# Fitting a minibinder to the helices and loops of a nonstructural protein

The target, a nonstructural protein, posed a problem of mixed chemistry. Its methionines and aromatic rings lay among charged side chains and exposed loop backbone, so a binder had to cover greasy surface without leaving polar groups unpartnered.

Target sequence: MPKTNNSQSKIMLDAYFKFRSSLPDRDEDGRPYKKSFKTTEDIAADLATMVVIDFSDIVTYMQQHDYVLATQPDGTIAWAIWEKMVDI

Starting binder, 71 residues: SEAVAALVVRFIQKNSRALFSGDKREIRKYVKVFRKNVSVEELKEFLEEMRDALKPEVIEFLEKLIELMSQ

The predicted pose of the binder on its target:
Amino acid sequence: MPKTNNSQSKIMLDAYFKFRSSLPDRDEDGRPYKKSFKTTEDIAADLATMVVIDFSDIVTYMQQHDYVLATQPDGTIAWAIWEKMVDI
Amino acid sequence: SEAVAALVVRFIQKNSRALFSGDKREIRKYVKVFRKNVSVEELKEFLEEMRDALKPEVIEFLEKLIELMSQ
């Protein structure tokens, strides 16, 4: 199965991150976004049920959208992601 | 179609195993939610743009969803 091209990667990553933020944020009701940590591999795996996205496309996207890597207590390096609580 | 893609991605992430079973009874449960949020035309556009990169299971799901939403 072929990998996404650049346009297709943007579509899928924009969709994946529509309800996610690089910074702490609040929804319309003042509810805080939930902080989560996902590696580049985790993000690719979340989308792998639908598409194959090159890791480089994910890294480029995360950097362009100001996401920051964090080192977790167990030494794992992952993107810090703030997720809106959505009922869909 | 960006809003459509976001809905599809989120739904598939949360329901992938049940939705990919190929069982129209399972898919029909979500027709109402999809109708409230997206049009059949928007789903068709997403499928057209993404078809050559989507897994076959996703294509089948979207085609069945479009069929059911068109009834």

All structures and binding outcomes here were computed, not measured. Mutations were always in the binder, and each design was built on and compared with the incumbent, the best design so far.

## Helix 1, helix 4 and the adjoining loop

The first design combined Leu7→Tyr, Ile12→Gly and Gln13→Lys in helix 1. Leu7 had rested on target Ile88 and Ile12 on target Met50, while Gln13 grazed target Tyr16 and Asp46. The predicted effect on binding was unfavorable. Lys13 formed a salt bridge with target Asp46, but Tyr7 and Gly12 hardly reached the target, and the lost packing probably outweighed the new charge pair.

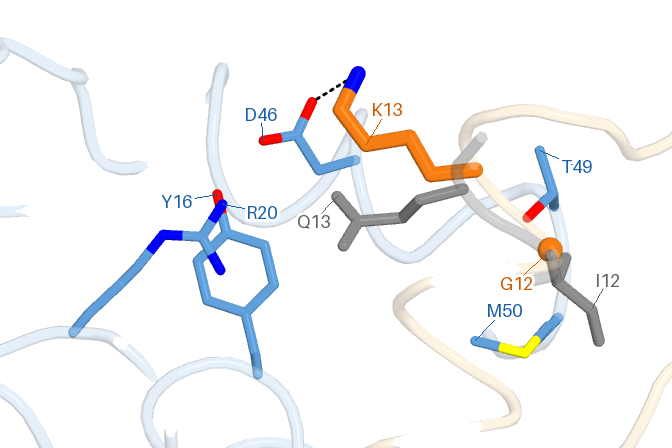
Gln13→Lys and Ile12→Gly near target Tyr16, Asp46 and Met50, with old side chains gray, new ones orange and target residues blue. Each close-up shows one of several predicted models, with close polar atoms joined by dashes; the description keeps to bonds found in a majority of the models.

Phe11→Arg, Met50→Tyr and Asp52→Ser came next. Phe11 had touched target Ile88, binder Met50 had covered target Gln8, Ile11 and Met12, and Asp52 had hydrogen-bonded to that glutamine. In the model, this variant seemed to bind far less strongly than the incumbent. Arg11 paired with target Asp87, but Ser52 lost the hydrogen bond. Tyr50 kept its partners while binder Phe46 and Glu49 lost packing, perhaps displaced by the ring.

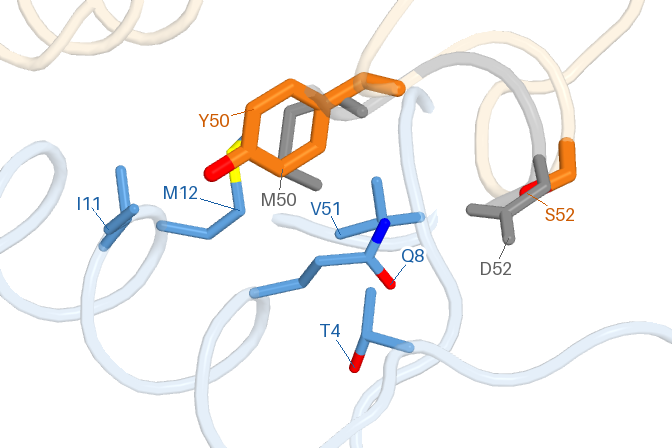
Met50→Tyr and Asp52→Ser near target Gln8, Ile11 and Met12.

Gln13→Arg was tried with Phe46→Tyr and Lys55→Leu. Phe46 had lain against target Ile11 and Met12, and Lys55 against target Met1 and Thr49. With these mutations, predicted binding appeared unaffected. Arg13 gained a salt bridge to target Asp46 while Tyr46 loosened its contacts, possibly an even trade. Leu55 retained a backbone-to-backbone hydrogen bond with target Met50.

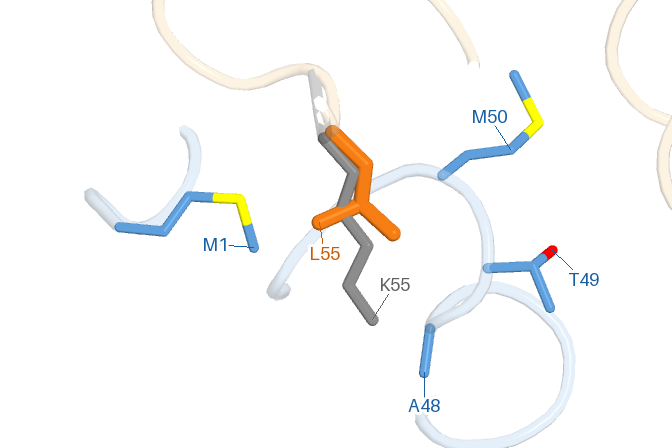
Lys55→Leu near target Met1, Thr49 and Met50.

Arg10→Leu and Ala53→His replaced an arginine bonded to the backbone of target Val86 and an alanine touching target Thr4. The computed verdict was strongly unfavorable. Leu10 found hydrophobic partners, and His53 hydrogen-bonded to target Gln8, which lost its bonds to binder Glu49 and Asp52. The histidine may have disrupted that network, though neither mutation was tested alone.

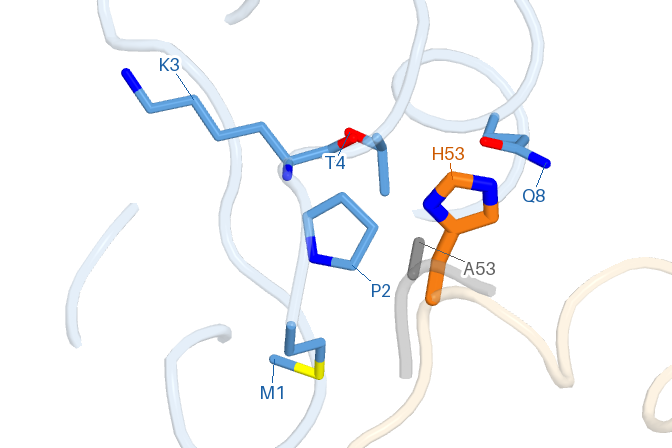
Ala53→His near target Thr4 and Gln8.

Glu2→Arg and Lys14→Gln altered both ends of helix 1, where Glu2 had sat near the like-charged target Asp14 and Lys14 had bonded to target Ile88's backbone. The variant was predicted to bind about as strongly as the incumbent. Arg2 paired with target Asp14 but approached target Lys10, perhaps exchanging one repulsion for another. Gln14 bonded to target Val86's backbone.

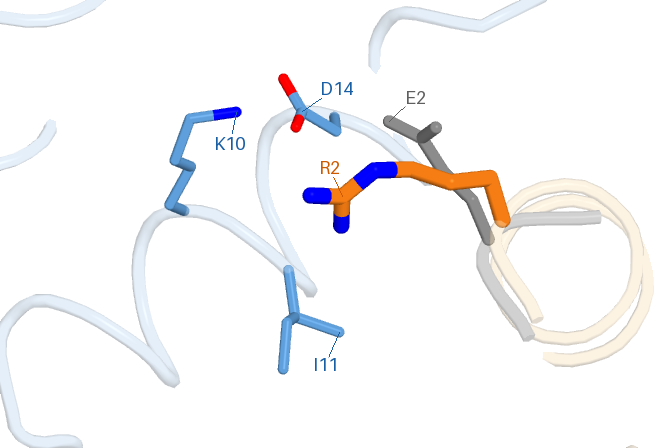
Glu2→Arg near target Lys10 and Asp14.

Met50→Arg, Leu54→Phe and Lys55→Glu changed the methionine covering target Ile11 and Met12 and two loop residues beside target Met50. In their presence, modelled binding appeared greatly diminished. Phe54 kept its contact, Glu55 shifted its backbone bond to target Thr49, and Arg50 only skimmed the methionine's partners. A charge probably suited that largely nonpolar patch poorly.

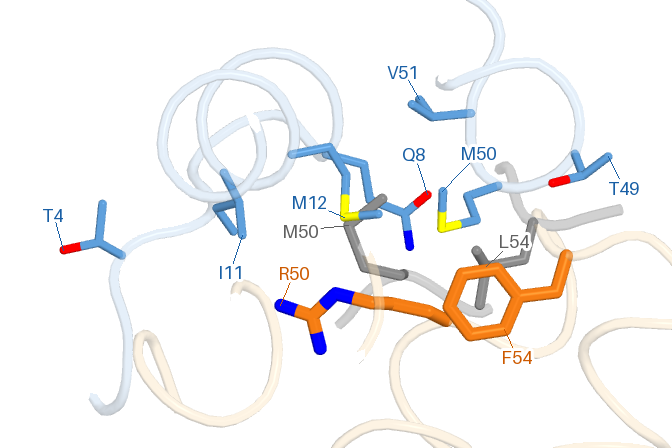
Met50→Arg and Leu54→Phe near target Ile11, Met12 and Met50.

Glu49→Ala shortened a side chain that had leaned on target Ile11. The prediction was neutral. That contact disappeared, but the hydrogen bond to target Gln8 came from the binder's backbone and survived, suggesting that the side chain was dispensable.

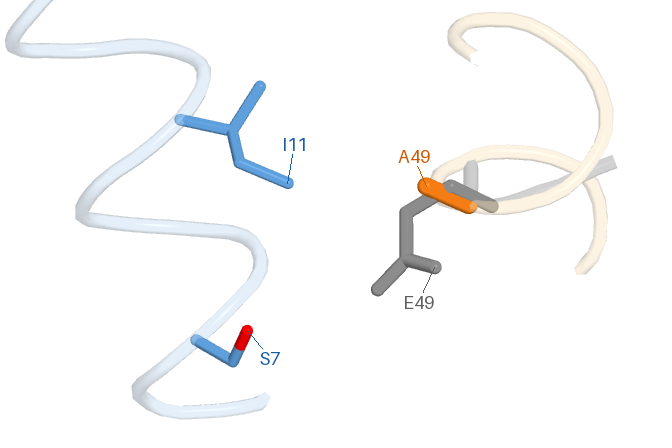
Glu49→Ala near target Ser7 and Ile11.

## The ends of helix 1 and nearby loop contacts

Gln13→Leu replaced the glutamine that had only brushed target Tyr16 and Asp46. This variant was predicted to bind more strongly, and it became the incumbent. Leu13 settled against target Tyr16, probably giving the aromatic ring a better nonpolar partner than the amide had been.

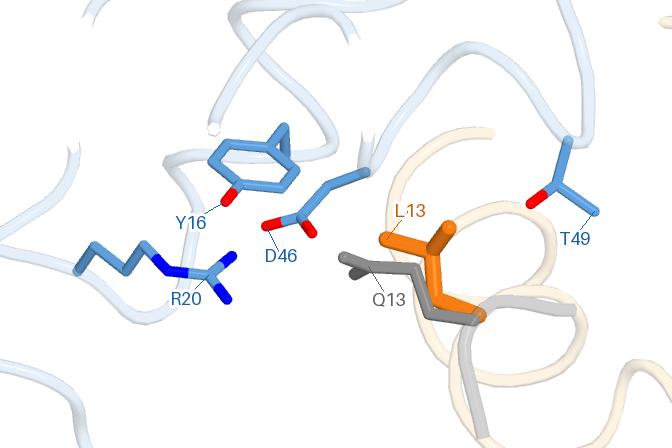
Gln13→Leu near target Tyr16 and Asp46.

Glu2→Asp and Lys14→Ala followed. Glu2 still lay near target Asp14, while Lys14 now bonded to target Val86's backbone and touched target Ile88. Predicted binding appeared unchanged. Asp2 formed a salt bridge with target Lys18 and Ala14 made no lasting contact, so the changes were either minor or offsetting.

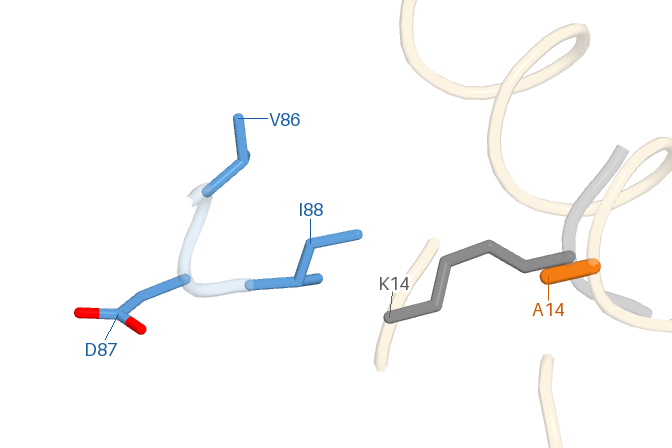
Lys14→Ala near target Val86 and Ile88.

Lys14→Arg alone changed the same contact with target Val86 and Ile88. Its computed effect was neutral. Arginine hydrogen-bonded to the backbone of both, but such bonds at a chain end may have gained little over bonds to water.

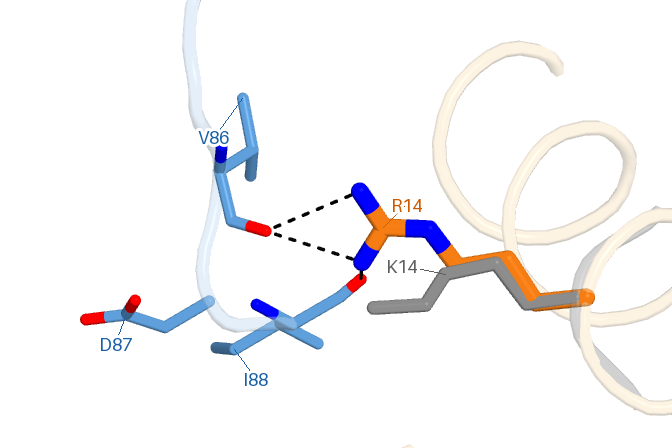
Lys14→Arg near target Val86, Asp87 and Ile88.

Glu2→Asp and Lys14→Arg were then joined by Ala53→Ile, at the loop's contact with target Thr4. The variant seemed, by prediction, to bind less strongly than the incumbent. Ile53 reached target Gln8 and Val51 as well as Thr4. These added contacts did not explain the decline, although a branched side chain might have strained the loop.

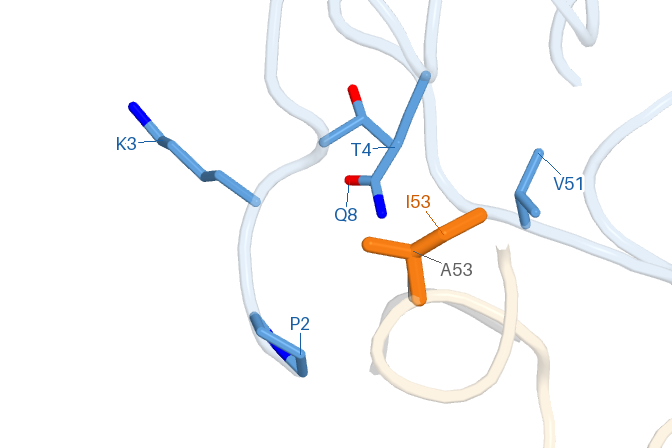
Ala53→Ile near target Thr4, Gln8 and Val51.

Glu2→Asp by itself shortened the acid near target Asp14. Modelled binding appeared unaffected, and Asp2 had no persistent partner. With both of its companions neutral alone, Ala53→Ile became the likeliest cause of the preceding decline.

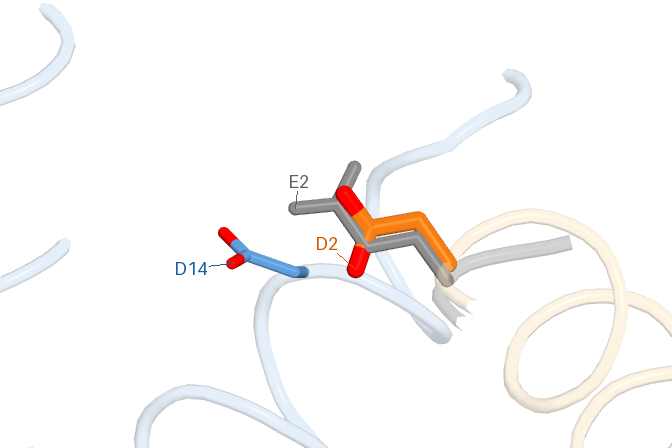
Glu2→Asp near target Asp14.

## The loop and helix 5

Glu2→Asn, Lys14→Leu and Lys55→Gly removed charges near target Asp14, Val86 and Met1, respectively. The predicted effect was neutral. Asn2 and Leu14 had no stable contacts, while binder Leu13 gained target Asp46 and Met50. Gly55 kept the backbone bond to target Met50, which plausibly mattered more than the lysine side chain.

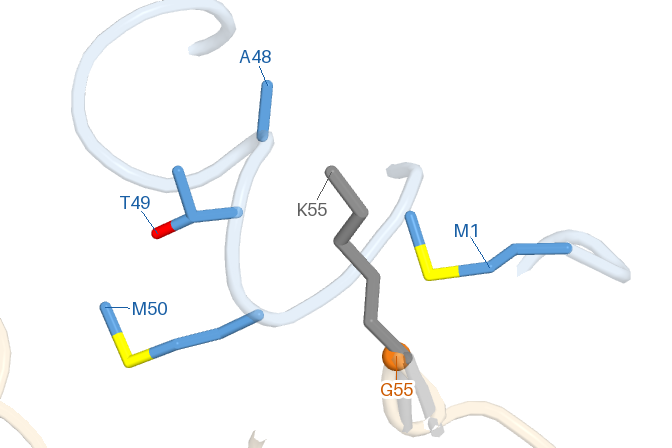
Lys55→Gly near target Met1, Thr49 and Met50.

Lys24→Glu changed a helix 3 residue with no regular target partner, and Ala53→Ser changed the contact with target Thr4. This variant was expected to bind about as strongly as the incumbent. Glu24 remained unengaged, and serine was apparently small enough to preserve alanine's fit.

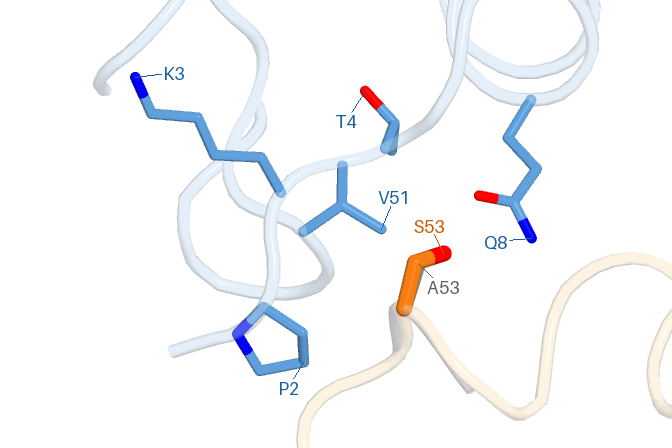
Ala53→Ser near target Thr4 and Gln8.

Leu13→Tyr and Lys55→Val replaced the leucine on target Tyr16 and the lysine along target Met1, Thr49 and Met50. With both present, predicted binding appeared diminished. Val55 preserved the lysine's contacts, whereas Tyr13 left target Tyr16 for Asp46, making the larger ring the likelier cause.

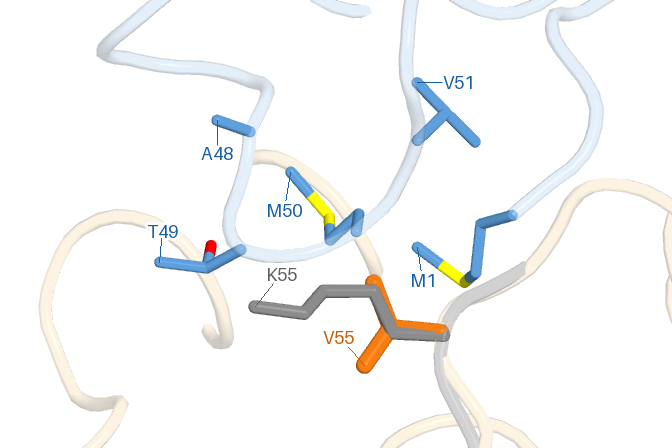
Lys55→Val near target Met1, Thr49 and Met50.

Val58→Tyr enlarged a helix 5 residue resting on target Met50. The computed effect was strongly unfavorable. Tyr58 kept that contact and added hydrogen bonds to target Thr49, so the contacts alone offered no explanation. The ring may have been too bulky for a space that suited valine.

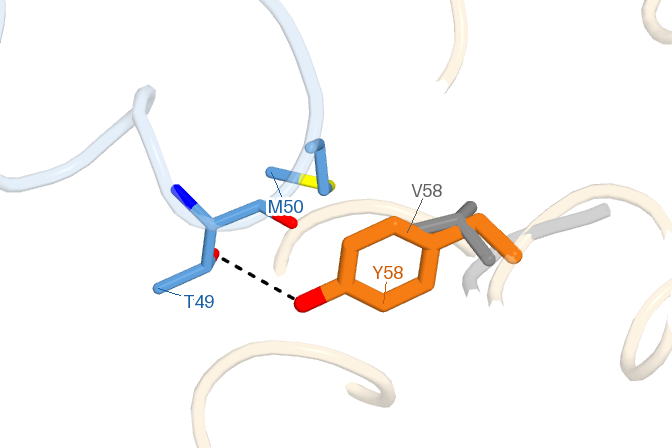
Val58→Tyr near target Thr49 and Met50.

## The target's methionine and aromatic patches

Met50→Leu, Asp52→Ser and Lys55→Asn were made together. The old residues had, respectively, covered target Gln8, Ile11 and Met12, bonded to target Gln8, and lain along target Met1, Thr49 and Met50. The variant was predicted to bind more strongly, and all three mutations were carried forward. Leu50 kept the packing, Ser52 this time kept the hydrogen bond, and Asn55 added one to target Thr49's backbone. A compact hydrophobe and an extra polar link may both have helped, but their contributions were not separated.

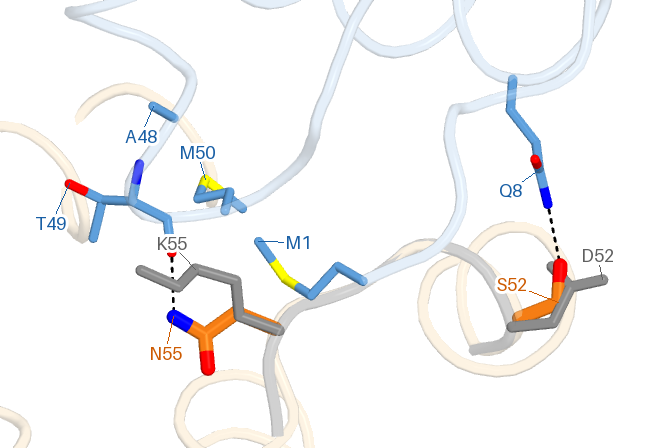
Lys55→Asn and Asp52→Ser near target Gln8, Thr49 and Met50.

Leu13→Phe and Asn55→Asp changed a leucine now touching target Tyr16, Asp46, Leu47 and Met50, and the amide bonded to target Thr49. Modelled binding appeared reduced. Phe13 retained only target Asp46, echoing tyrosine, and Asp55 lost the bond to target Thr49, presumably because a carboxylate cannot donate one. Either loss could have mattered.

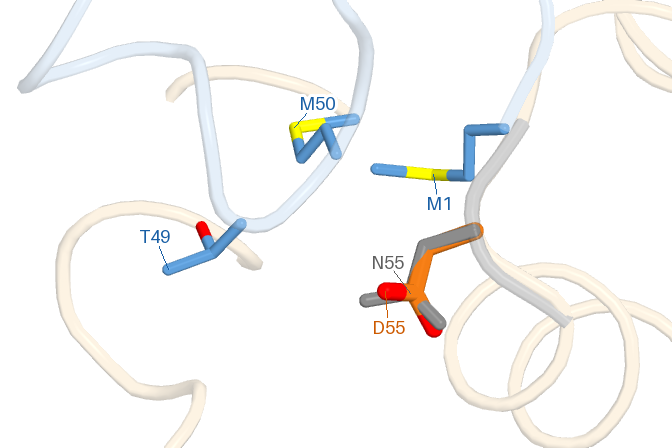
Asn55→Asp near target Met1, Thr49 and Met50.

Arg10→Glu was paired with Val33→Ile. Arg10 had touched target Phe19 and bonded to the backbone of target Val86 and Ile88, while Val33 had touched target Ile88. The prediction was favorable, and both mutations were kept. Glu10 stayed against target Phe19 and formed a salt bridge with target Arg20, binder Val9 gained target Tyr16, and Ile33 made no lasting contact. The charge pair was a plausible cause, though it was never isolated.

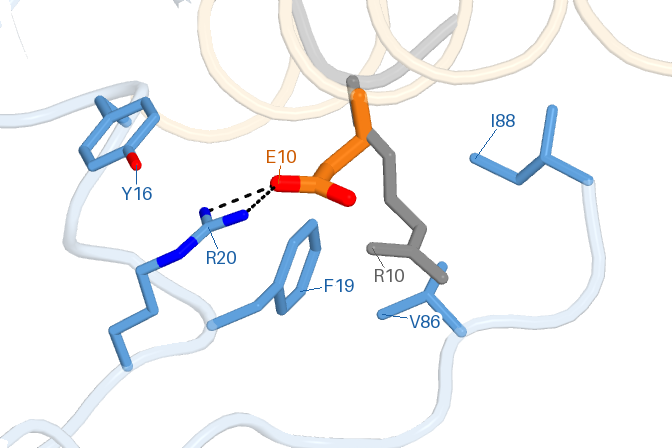
Arg10→Glu near target Phe19, Arg20 and Val86.

## The whole interface

The best design carried Arg10→Glu, Gln13→Leu, Val33→Ile, Met50→Leu, Asp52→Ser and Lys55→Asn. Its interface was modelled with confidence, and its predicted binding was far better than that of the starting binder.

Final sequence: SEAVAALVVEFILKNSRALFSGDKREIRKYVKIFRKNVSVEELKEFLEELRSALNPEVIEFLEKLIELMSQ

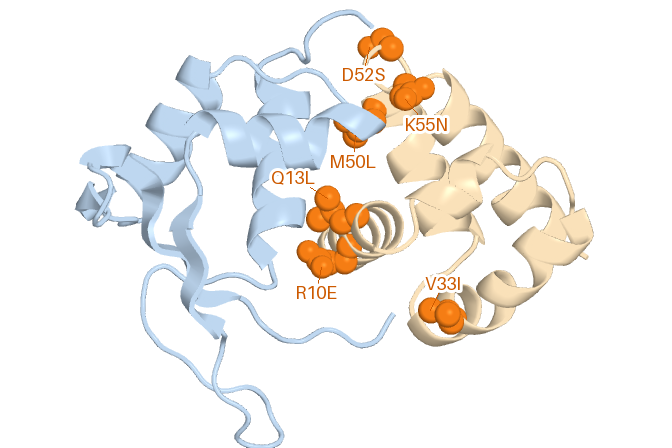
The final complex, with the target pale blue, the binder pale orange and side chains that differ from the start as orange spheres.

The predictions favored moderately sized aliphatic side chains on the target's hydrophobic patches: binder Leu13 on target Tyr16, binder Leu50 on target Ile11 and Met12, and binder Val9, Ile12, Leu54 and Val58 around target Met50. Only Leu13 was shown to help as a single mutation. The preferred polar contacts joined binder Glu10 to target Arg20, binder Ser52 and the Glu49 backbone to target Gln8, and binder Asn55 to the backbone of target Thr49 and Met50.

Binder positions 2 and 14 tolerated varied chemistry, while position 53 fared best when small. The predictions disfavored tyrosine at 58 and, on the weaker evidence of combined mutations, aromatic rings at 13, tyrosine or arginine at 50, bulk at 53, and loss of packing at 7 and 12.